Student: A phenylalanine stands out near the start of this target, in a helical stretch rich in greasy and acidic side chains. What is the protein?

Tutor: It is a Lysobacter protein annotated as an ATP-binding sugar transporter from a pro-phage family, possibly just one domain of it. Every structure and binding change here is a computational prediction, not an observation.

Student: Here is the target: MTSPFENMDDVLFETLGVVARIERDGGHTVRSLIMVRDGVERLGEFQQVIGRARHVVARNSEWVFRRGDEVTLDGRTQSVETLVRDDGLINEAILHG

And the starting binder, a nanobody: QVQLVESGGGLVQAGGSLRLSCAASGRTSSIYVMGWFRQAPGKERESVAAIVLSDGITHYADSVKGRFTISRDNSKNTVYLQMNSLKPEDTAVYYCAALSLGNYNIFDRKMYWGQGTQVTVSS

Structure prediction before any mutation:
Amino acid sequence: MTSPFENMDDVLFETLGVVARIERDGGHTVRSLIMVRDGVERLGEFQQVIGRARHVVARNSEWVFRRGDEVTLDGRTQSVETLVRDDGLINEAILHG
Amino acid sequence: QVQLVESGGGLVQAGGSLRLSCAASGRTSSIYVMGWFRQAPGKERESVAAIVLSDGITHYADSVKGRFTISRDNSKNTVYLQMNSLKPEDTAVYYCAALSLGNYNIFDRKMYWGQGTQVTVSS
């Protein structure tokens, strides 16, 4: 079920996003369109690549990620490791698991 | 880097029709979405309609579905809002908006706005 059109970010997420289930503390659950970036390089202390991770982006009006949030996509559940940026309208987090 | 010029506003009787145009100029190749917002006196600006320029998929606010149609020209630099079955509550300043995506990084997205065009629907 799509959200009402209220702003241009809604159009971006409707077009480029995928539906995920997001859950916090085993309680509050939301279904939201989020953006997924796979294979994002993780950099170590010396700027070396130490691994790759999935990043997710959500609209702040829908969800602001925190460590420990569970994100389910295509039957796979991953946990939020950390929030990497938030511009007041959208936010990006790293998943692990 | 993007300029938007609206035209087509005016005074119209309830039940009538009006067609708004918005011409984009400047760095138009980066524009991903164009659309319309409106603001009535004493109210917050609200969405009306949007169109994705690459594939033509449209989005509408519930209050205008079935009455308003957004479309684009072949160049994808101009969008139109056909407003039919107009009501007094459609009275507002209508703003054209464009969203650009530099390098398809969503954190680099930018919004551009026109100066607005007045639409007044008399009863």
């Amino acid at each position: 079920m799509t959200s009402p059109f209220e702003n241009m970010d809604d159009v971006l997420f409707e077009t480029l996003g995928v539906v995920a289930r997001i859950e916090r503390d085993g309680g509050h659950t939301v279904r939201s369109l989020i953006m997924v970036r796979d294979g994002v390089e993780r950099l170590g202390e010396f700027q070396q690549v130490i691994g790759r991770a999935r990043h997710v982006v959500a609209r702040n009006s829908e969800w602001v990620f925190r460590r420990g949030d569970e994100v389910t996509l295509d039957g796979r559940t991953q946990s939020v490791e950390t929030l990497v940026r938030d511009d007041g309208l959208i936010n990006e987090a790293i998943l692990h698991g | 880097q993007v300029q938007l010029v609206e035209s087509g506003g005016g005074l119209v009787q309830a039940g009538g029709s009006l067609r708004l145009s918005c011409a984009a100029s400047g760095r138009t190749s980066s524009i991903y979405v164009m659309g319309w917002f409106r603001q009535a006196p004493g109210k917050e600006r609200e969405s009306v309609a949007a169109i994705v320029l690459s594939d033509g998929i449209t989005h509408y606010a519930d209050s205008v579905k079935g009455r308003f149609t957004i479309s684009r020209d072949n160049s994808k630099n101009t969008v139109y809002l056909q407003m039919n079955s107009l009501k007094p509550e459609d009275t507002a300043v209508y703003y054209c908006a464009a969203l650009s995506l530099g390098n398809y990084n969503i954190f680099d997205r930018k919004m551009y706005w026109g100066q607005g065009t007045q639409v007044t629907v008399s009863s």

Numbering each chain sequentially, what happens with proline in place of the binder's Leu101, in CDR3?

Tutor: Predicted affinity falls. Leucine rests on target Leu12, and proline reaches Leu16 too, but the binder shifts and its Ser47 loses a hydrogen bond to the backbone of target Phe5. Proline's rigidity may reshape the loop. Leucine stays.

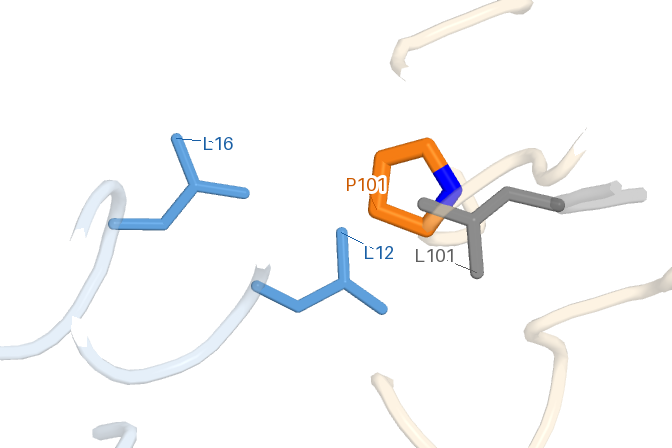
Proline in place of Leu101 beside target Leu12 and Leu16, with the old side chain gray, the new orange and the target's residues blue. These views use one predicted model apiece and draw its polar contacts as dashes; some don't hold up in repeat predictions, and the text doesn't count them.

Student: And phenylalanine in place of Arg109, also in CDR3?

Tutor: The calculation strongly disfavors it and finds no reliable binding arrangement. Arginine forms salt bridges with target Asp9 and Asp87 and lies against Ile90. An uncharged ring cannot pair with those acids, which probably explains the loss.

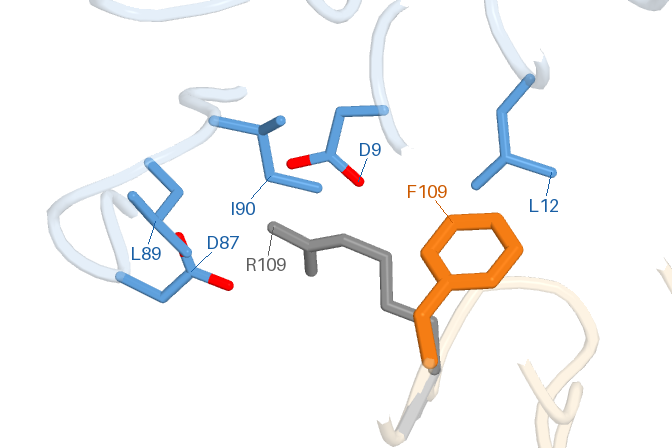
Phenylalanine in place of Arg109, overlaid on the earlier pose near target Asp9, Asp87 and Ile90.

Student: What about tryptophan in place of Ile106, in the same loop?

Tutor: Predicted affinity falls sharply. Isoleucine sits among target Leu12, Phe13, Met35, Val57 and Ile90. Tryptophan gains Leu16 but gives up Phe13 and Ile90, and the binder moves, loosening its hold on target Met8 and Val11. The double ring seems too bulky here.

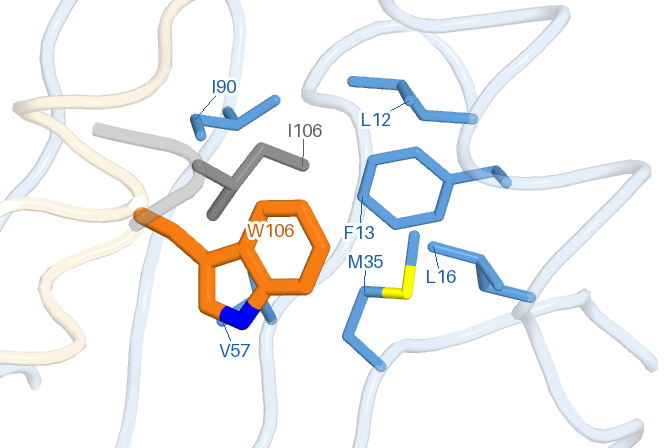
Tryptophan in place of Ile106 among target Leu12, Phe13, Leu16, Met35, Val57 and Ile90.

Student: And phenylalanine in place of Ile106?

Tutor: Predicted affinity is about unchanged. Phenylalanine touches only target Leu16 and Met35, while the binder's Phe107 gains target Asp86. The hydrophobic patch apparently tolerates a single ring, but we keep isoleucine.

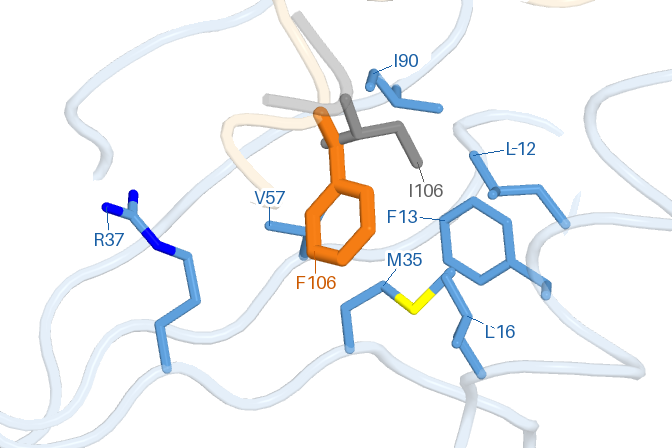
Phenylalanine in place of Ile106, with target residues including Leu16 and Met35.

Student: Suppose we combine serine in place of Tyr32, isoleucine in place of Leu99 and tyrosine in place of Arg109.

Tutor: That candidate is disfavored by the calculation. In CDR1, serine abandons tyrosine's contacts with target Leu12, Thr15 and Leu16. In CDR3, Ile99 still meets target Met8 and Leu12, and Tyr109 joins it there as the salt bridges vanish and the binder shifts. Lost charge pairing is a plausible cause, but no mutation is isolated.

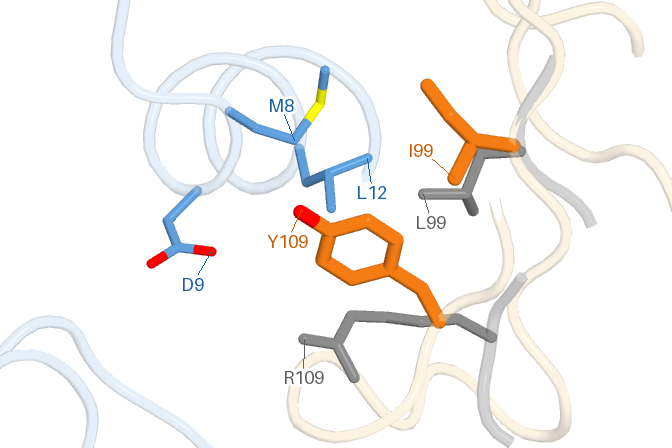
Tyrosine in place of Arg109 and isoleucine in place of Leu99 near target Met8, Asp9 and Leu12, with the old binder overlaid on the new pose.

Student: How does tryptophan in place of Arg109 fare?

Tutor: Predicted affinity falls steeply, and no trustworthy pose emerges. As with phenylalanine, aromatic surface seems a poor substitute for a positive charge between target Asp9 and Asp87. The starting sequence remains the working design.

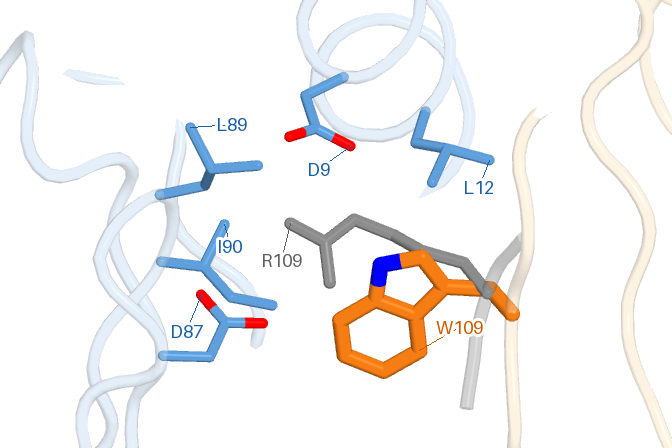
Tryptophan in place of Arg109, overlaid on the earlier pose near target Asp9, Asp87 and Ile90.

Student: What of isoleucine in place of Ala50, asparagine in place of Asp55 and leucine in place of Ile106?

Tutor: Predicted affinity rises, and all three enter the working design. In CDR2, Ala50 touches target Phe5, whereas isoleucine spans Asn7, Met8 and Val11. Asn55 grazes target Thr15, where aspartate has no lasting contact. Leu106 retains only target Met35 and Val57, and the binder's Ser47 trades its hydrogen bond to target Phe5 for contact with Asn7. Fuller packing on the helix may help, as may shedding a negative charge near an acidic surface, but the credit cannot be divided.

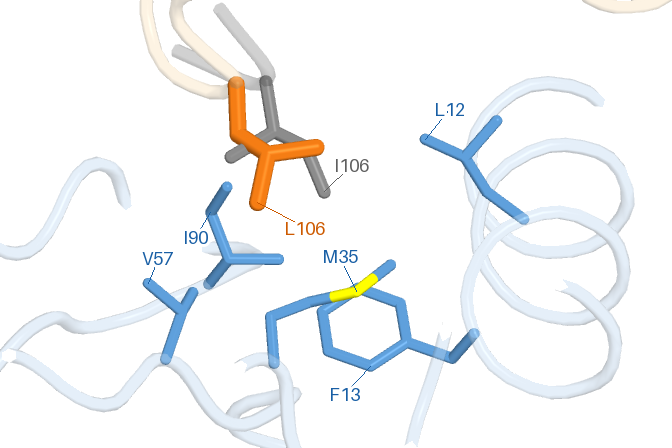
Leucine in place of Ile106 among target Leu12, Phe13, Met35, Val57 and Ile90.

Student: And aspartate in place of Asn105, in CDR3?

Tutor: The calculation favors it. Asparagine only brushes target Arg85, while the similarly sized aspartate forms a salt bridge with it, the likely source of the gain. The binder's Phe107 also picks up target Asp86. Asp105 is carried forward.

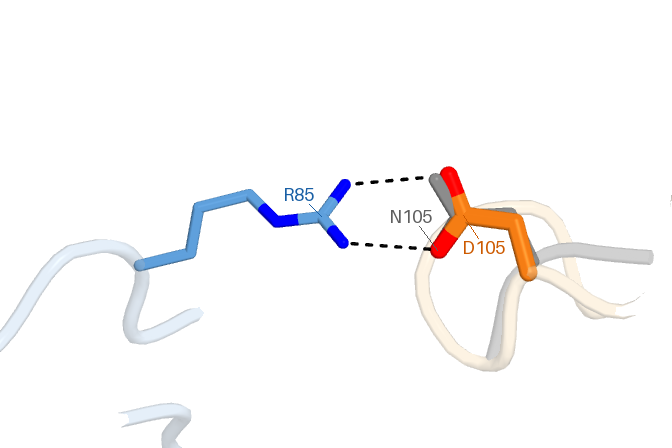
Aspartate in place of Asn105 beside target Arg85.

Student: What does alanine in place of Val33, in CDR1, do?

Tutor: Predicted affinity holds about level. Valine presses on target Met8 and Leu12, and alanine scarcely reaches Met8. The binder's neighboring Tyr32 settles onto target Leu12 and Leu16, perhaps compensating. Valine stays.

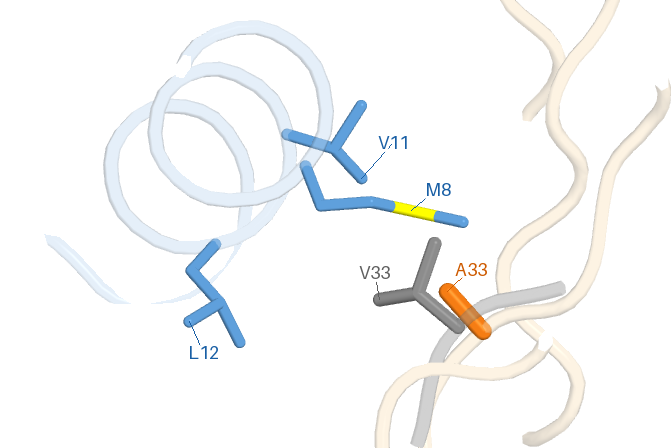
Alanine in place of Val33 near target Met8, Val11 and Leu12.

Student: Consider serine in place of Tyr32, alanine in place of Ile50 and isoleucine in place of Leu99.

Tutor: Together they lower predicted affinity. Serine loses tyrosine's light touch on target Leu12. Alanine merely skims target Val11 and Thr15, surrendering isoleucine's packing on Asn7 and Met8. Ile99 keeps target Met8 and exchanges Phe5 for Val11 and Leu12. Thinner coverage of the helix may be responsible, though we cannot blame one mutation.

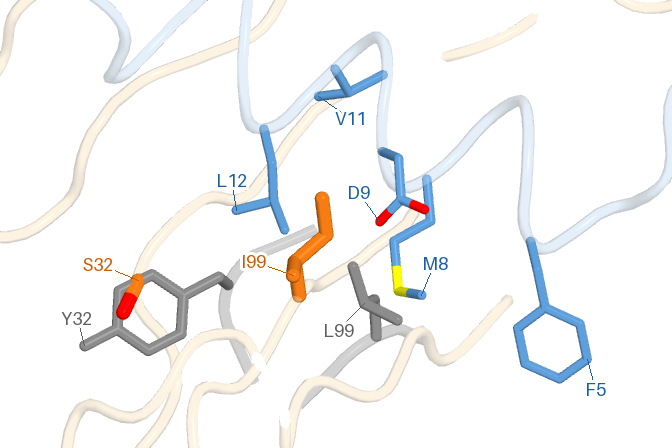
Isoleucine in place of Leu99 and serine in place of Tyr32, with target Phe5, Met8, Val11 and Leu12.

Student: What about glutamate in place of Phe107, in CDR3?

Tutor: It is disfavored by the calculation. The ring lies across target Val57, Arg85, Asp86, Asp87, Ile90, Asn91 and Glu92, while glutamate hardly touches even Arg85. The binder's Asp105 loses its salt bridge, and Leu106 leaves target Met35 and Val57. The ring probably seats this whole stretch of loop, and nearby target acids may repel glutamate.

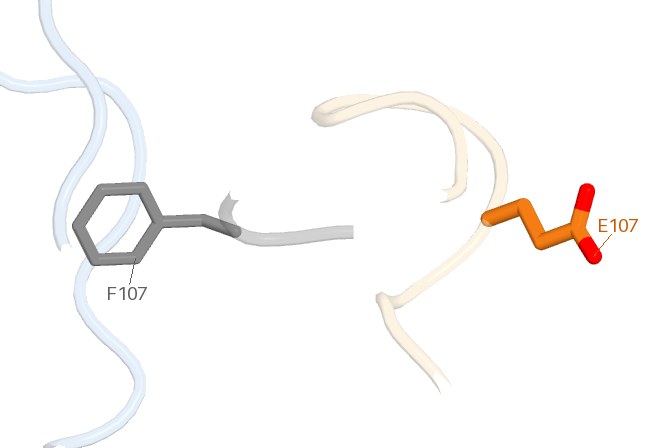
Glutamate in place of Phe107, with the old binder overlaid on the new pose and no target residue close enough to draw.

Student: And glutamate in place of Ala97, valine in place of Phe107 and threonine in place of Arg109, all in CDR3?

Tutor: Predicted affinity falls a long way, with no dependable pose. The candidate removes both the broad ring and the salt bridges to target Asp9 and Asp87, and puts a charge where alanine grazes the greasy target Met8. Any of these could contribute.

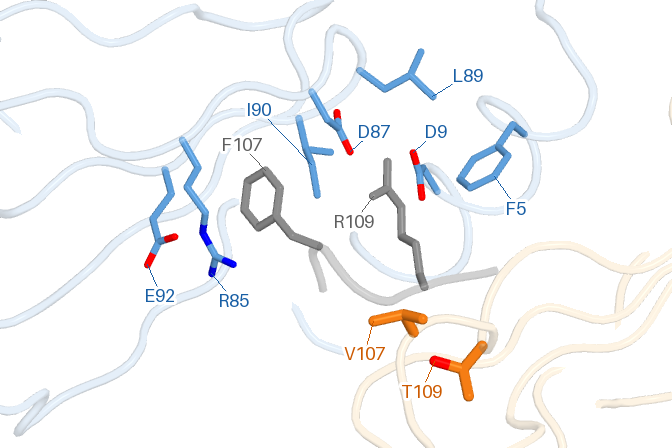
Valine in place of Phe107 and threonine in place of Arg109, overlaid on the earlier pose near target Asp9, Arg85, Asp87 and Ile90.

Student: Is isoleucine in place of Phe107 favored or disfavored?

Tutor: Disfavored by the calculation. Of the ring's partners, isoleucine keeps only target Arg85 and Ile90, and the binder's Asp105 ends up near the like-charged target Glu92. Hydrophobicity alone seems insufficient without a broad, flat face. We keep phenylalanine.

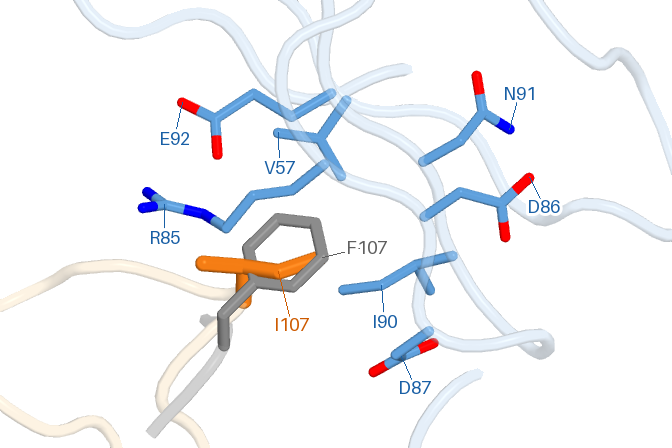
Isoleucine in place of Phe107, with target residues including Val57, Arg85, Ile90 and Glu92.

Student: What happens with phenylalanine in place of Tyr32, valine in place of Leu99 and tryptophan in place of Arg109?

Tutor: The calculation heavily disfavors the set and cannot place the binder with confidence. Tyr32 only brushes target Leu12, and Leu99 meets target Phe5 and Met8. Tryptophan at 109 is very costly alone in the starting design, so losing the salt bridges could suffice, and we learn little about the other mutations.

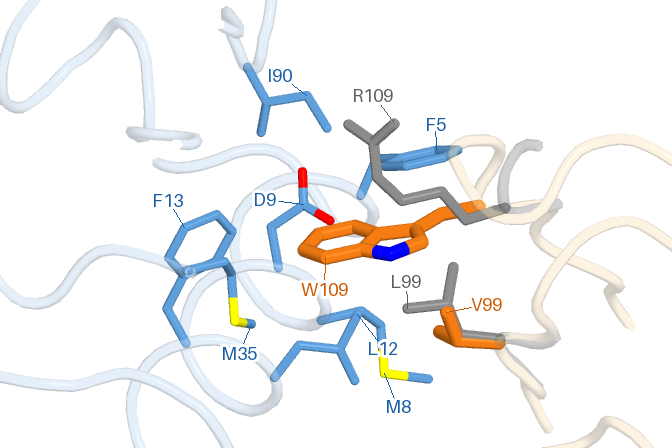
Tryptophan in place of Arg109 and valine in place of Leu99, overlaid on the earlier pose near target Phe5, Met8, Asp9 and Ile90.

Student: And tyrosine in place of Asn55, arginine in place of Leu101 and arginine in place of Leu106?

Tutor: There is a large fall in predicted affinity, again without a credible pose. Asn55 lies at the edge, by target Thr15, while Leu101 covers target Leu12 and Leu106 covers Met35 and Val57. Charges on those hydrophobic surfaces are a likely problem, though the mutations are not separated.

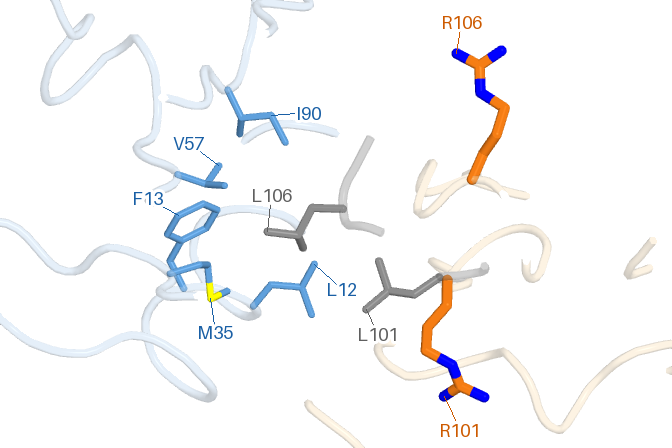
Arginines in place of Leu106 and Leu101, overlaid on the earlier pose near target Leu12, Met35 and Val57.

Student: How about serine in place of Val52, in CDR2?

Tutor: Predicted affinity rises. Valine just leans on target Thr15, whereas serine's hydroxyl hydrogen-bonds to it. The binder's Asn55 also gains a hydrogen bond to the backbone of target Glu14, and its Tyr32 packs against target Leu12 and Leu16. A small polar group seems to suit this end of the helix, and Ser52 joins the working design.

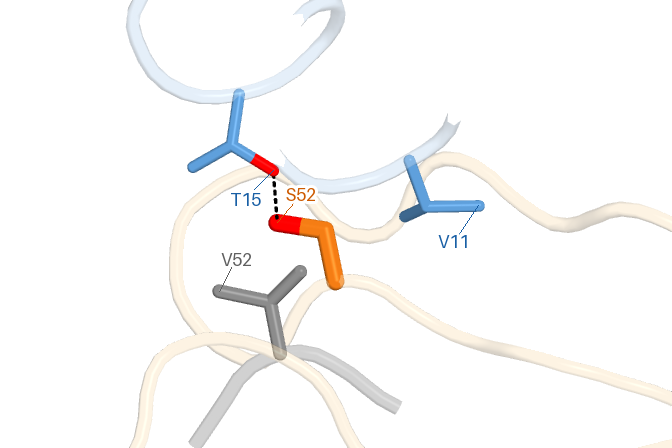
Serine in place of Val52 beside target Val11 and Thr15.

Student: And phenylalanine in place of Tyr104, in CDR3?

Tutor: The calculation is essentially indifferent. Either ring makes only glancing contact with target Arg37, so the hydroxyl appears to add little. Tyrosine stays.

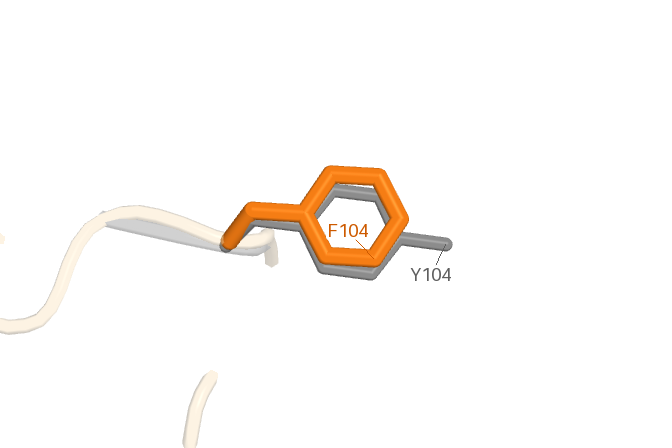
Phenylalanine in place of Tyr104, with no target residue close enough to draw.

Student: What about isoleucine in place of Arg109?

Tutor: Predicted affinity falls sharply. Arginine bridges target Asp9 and Asp87 and packs against Phe5 and Ile90, while isoleucine just grazes Leu12. The binder's Tyr32 and Val33 also lose target Leu12. An aliphatic chain evidently replaces the charge no better than a ring does.

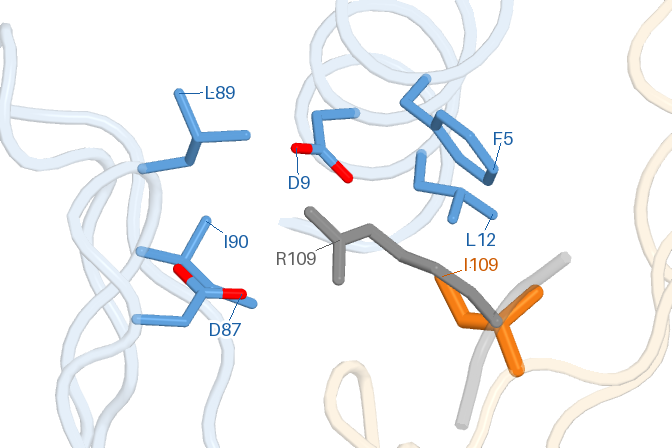
Isoleucine in place of Arg109, with target Phe5, Asp9, Leu12, Asp87 and Ile90.

Student: Which design comes out best overall?

Tutor: The working design with Ile50, Ser52, Asn55, Asp105 and Leu106. Its predicted affinity is far above the start's, and its interface is modelled with confidence.

Its sequence is: QVQLVESGGGLVQAGGSLRLSCAASGRTSSIYVMGWFRQAPGKERESVAIISLSNGITHYADSVKGRFTISRDNSKNTVYLQMNSLKPEDTAVYYCAALSLGNYDLFDRKMYWGQGTQVTVSS

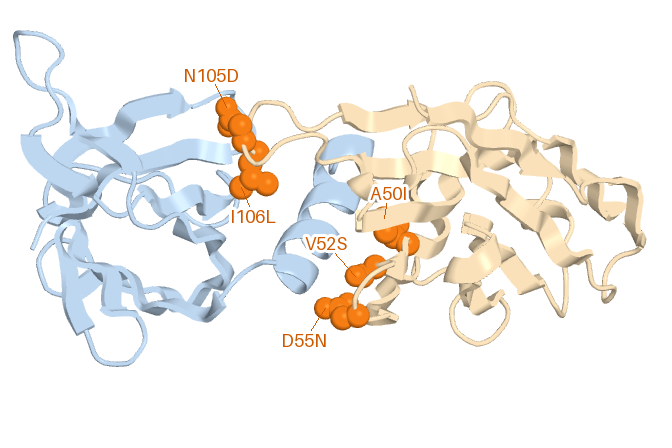
The whole final complex, with the target pale blue, the binder pale orange and side chains that differ from the start as orange spheres.

Student: So what does this target want from a binder?

Tutor: The predictions favor a CDR3 with arginine at 109 to pair with target Asp9 and Asp87, a broad aromatic ring at 107 against the stretch from target Arg85 to Glu92, and aspartate at 105 facing target Arg85. Position 106 suits a moderately sized hydrophobic side chain near target Met35.

Along the target helix, they favor hydrophobic cover for Phe5, Met8, Val11 and Leu12, supplied here by binder residues including Ile50 and Leu99, and a small hydrogen-bonding side chain at 52 for target Thr15. Binder positions 33 and 104 tolerate the modest changes tried.

They disfavor removing the charge at 109 or the ring at 107, tryptophan at 106, proline at 101 and, less certainly, charged side chains on the target's hydrophobic patches.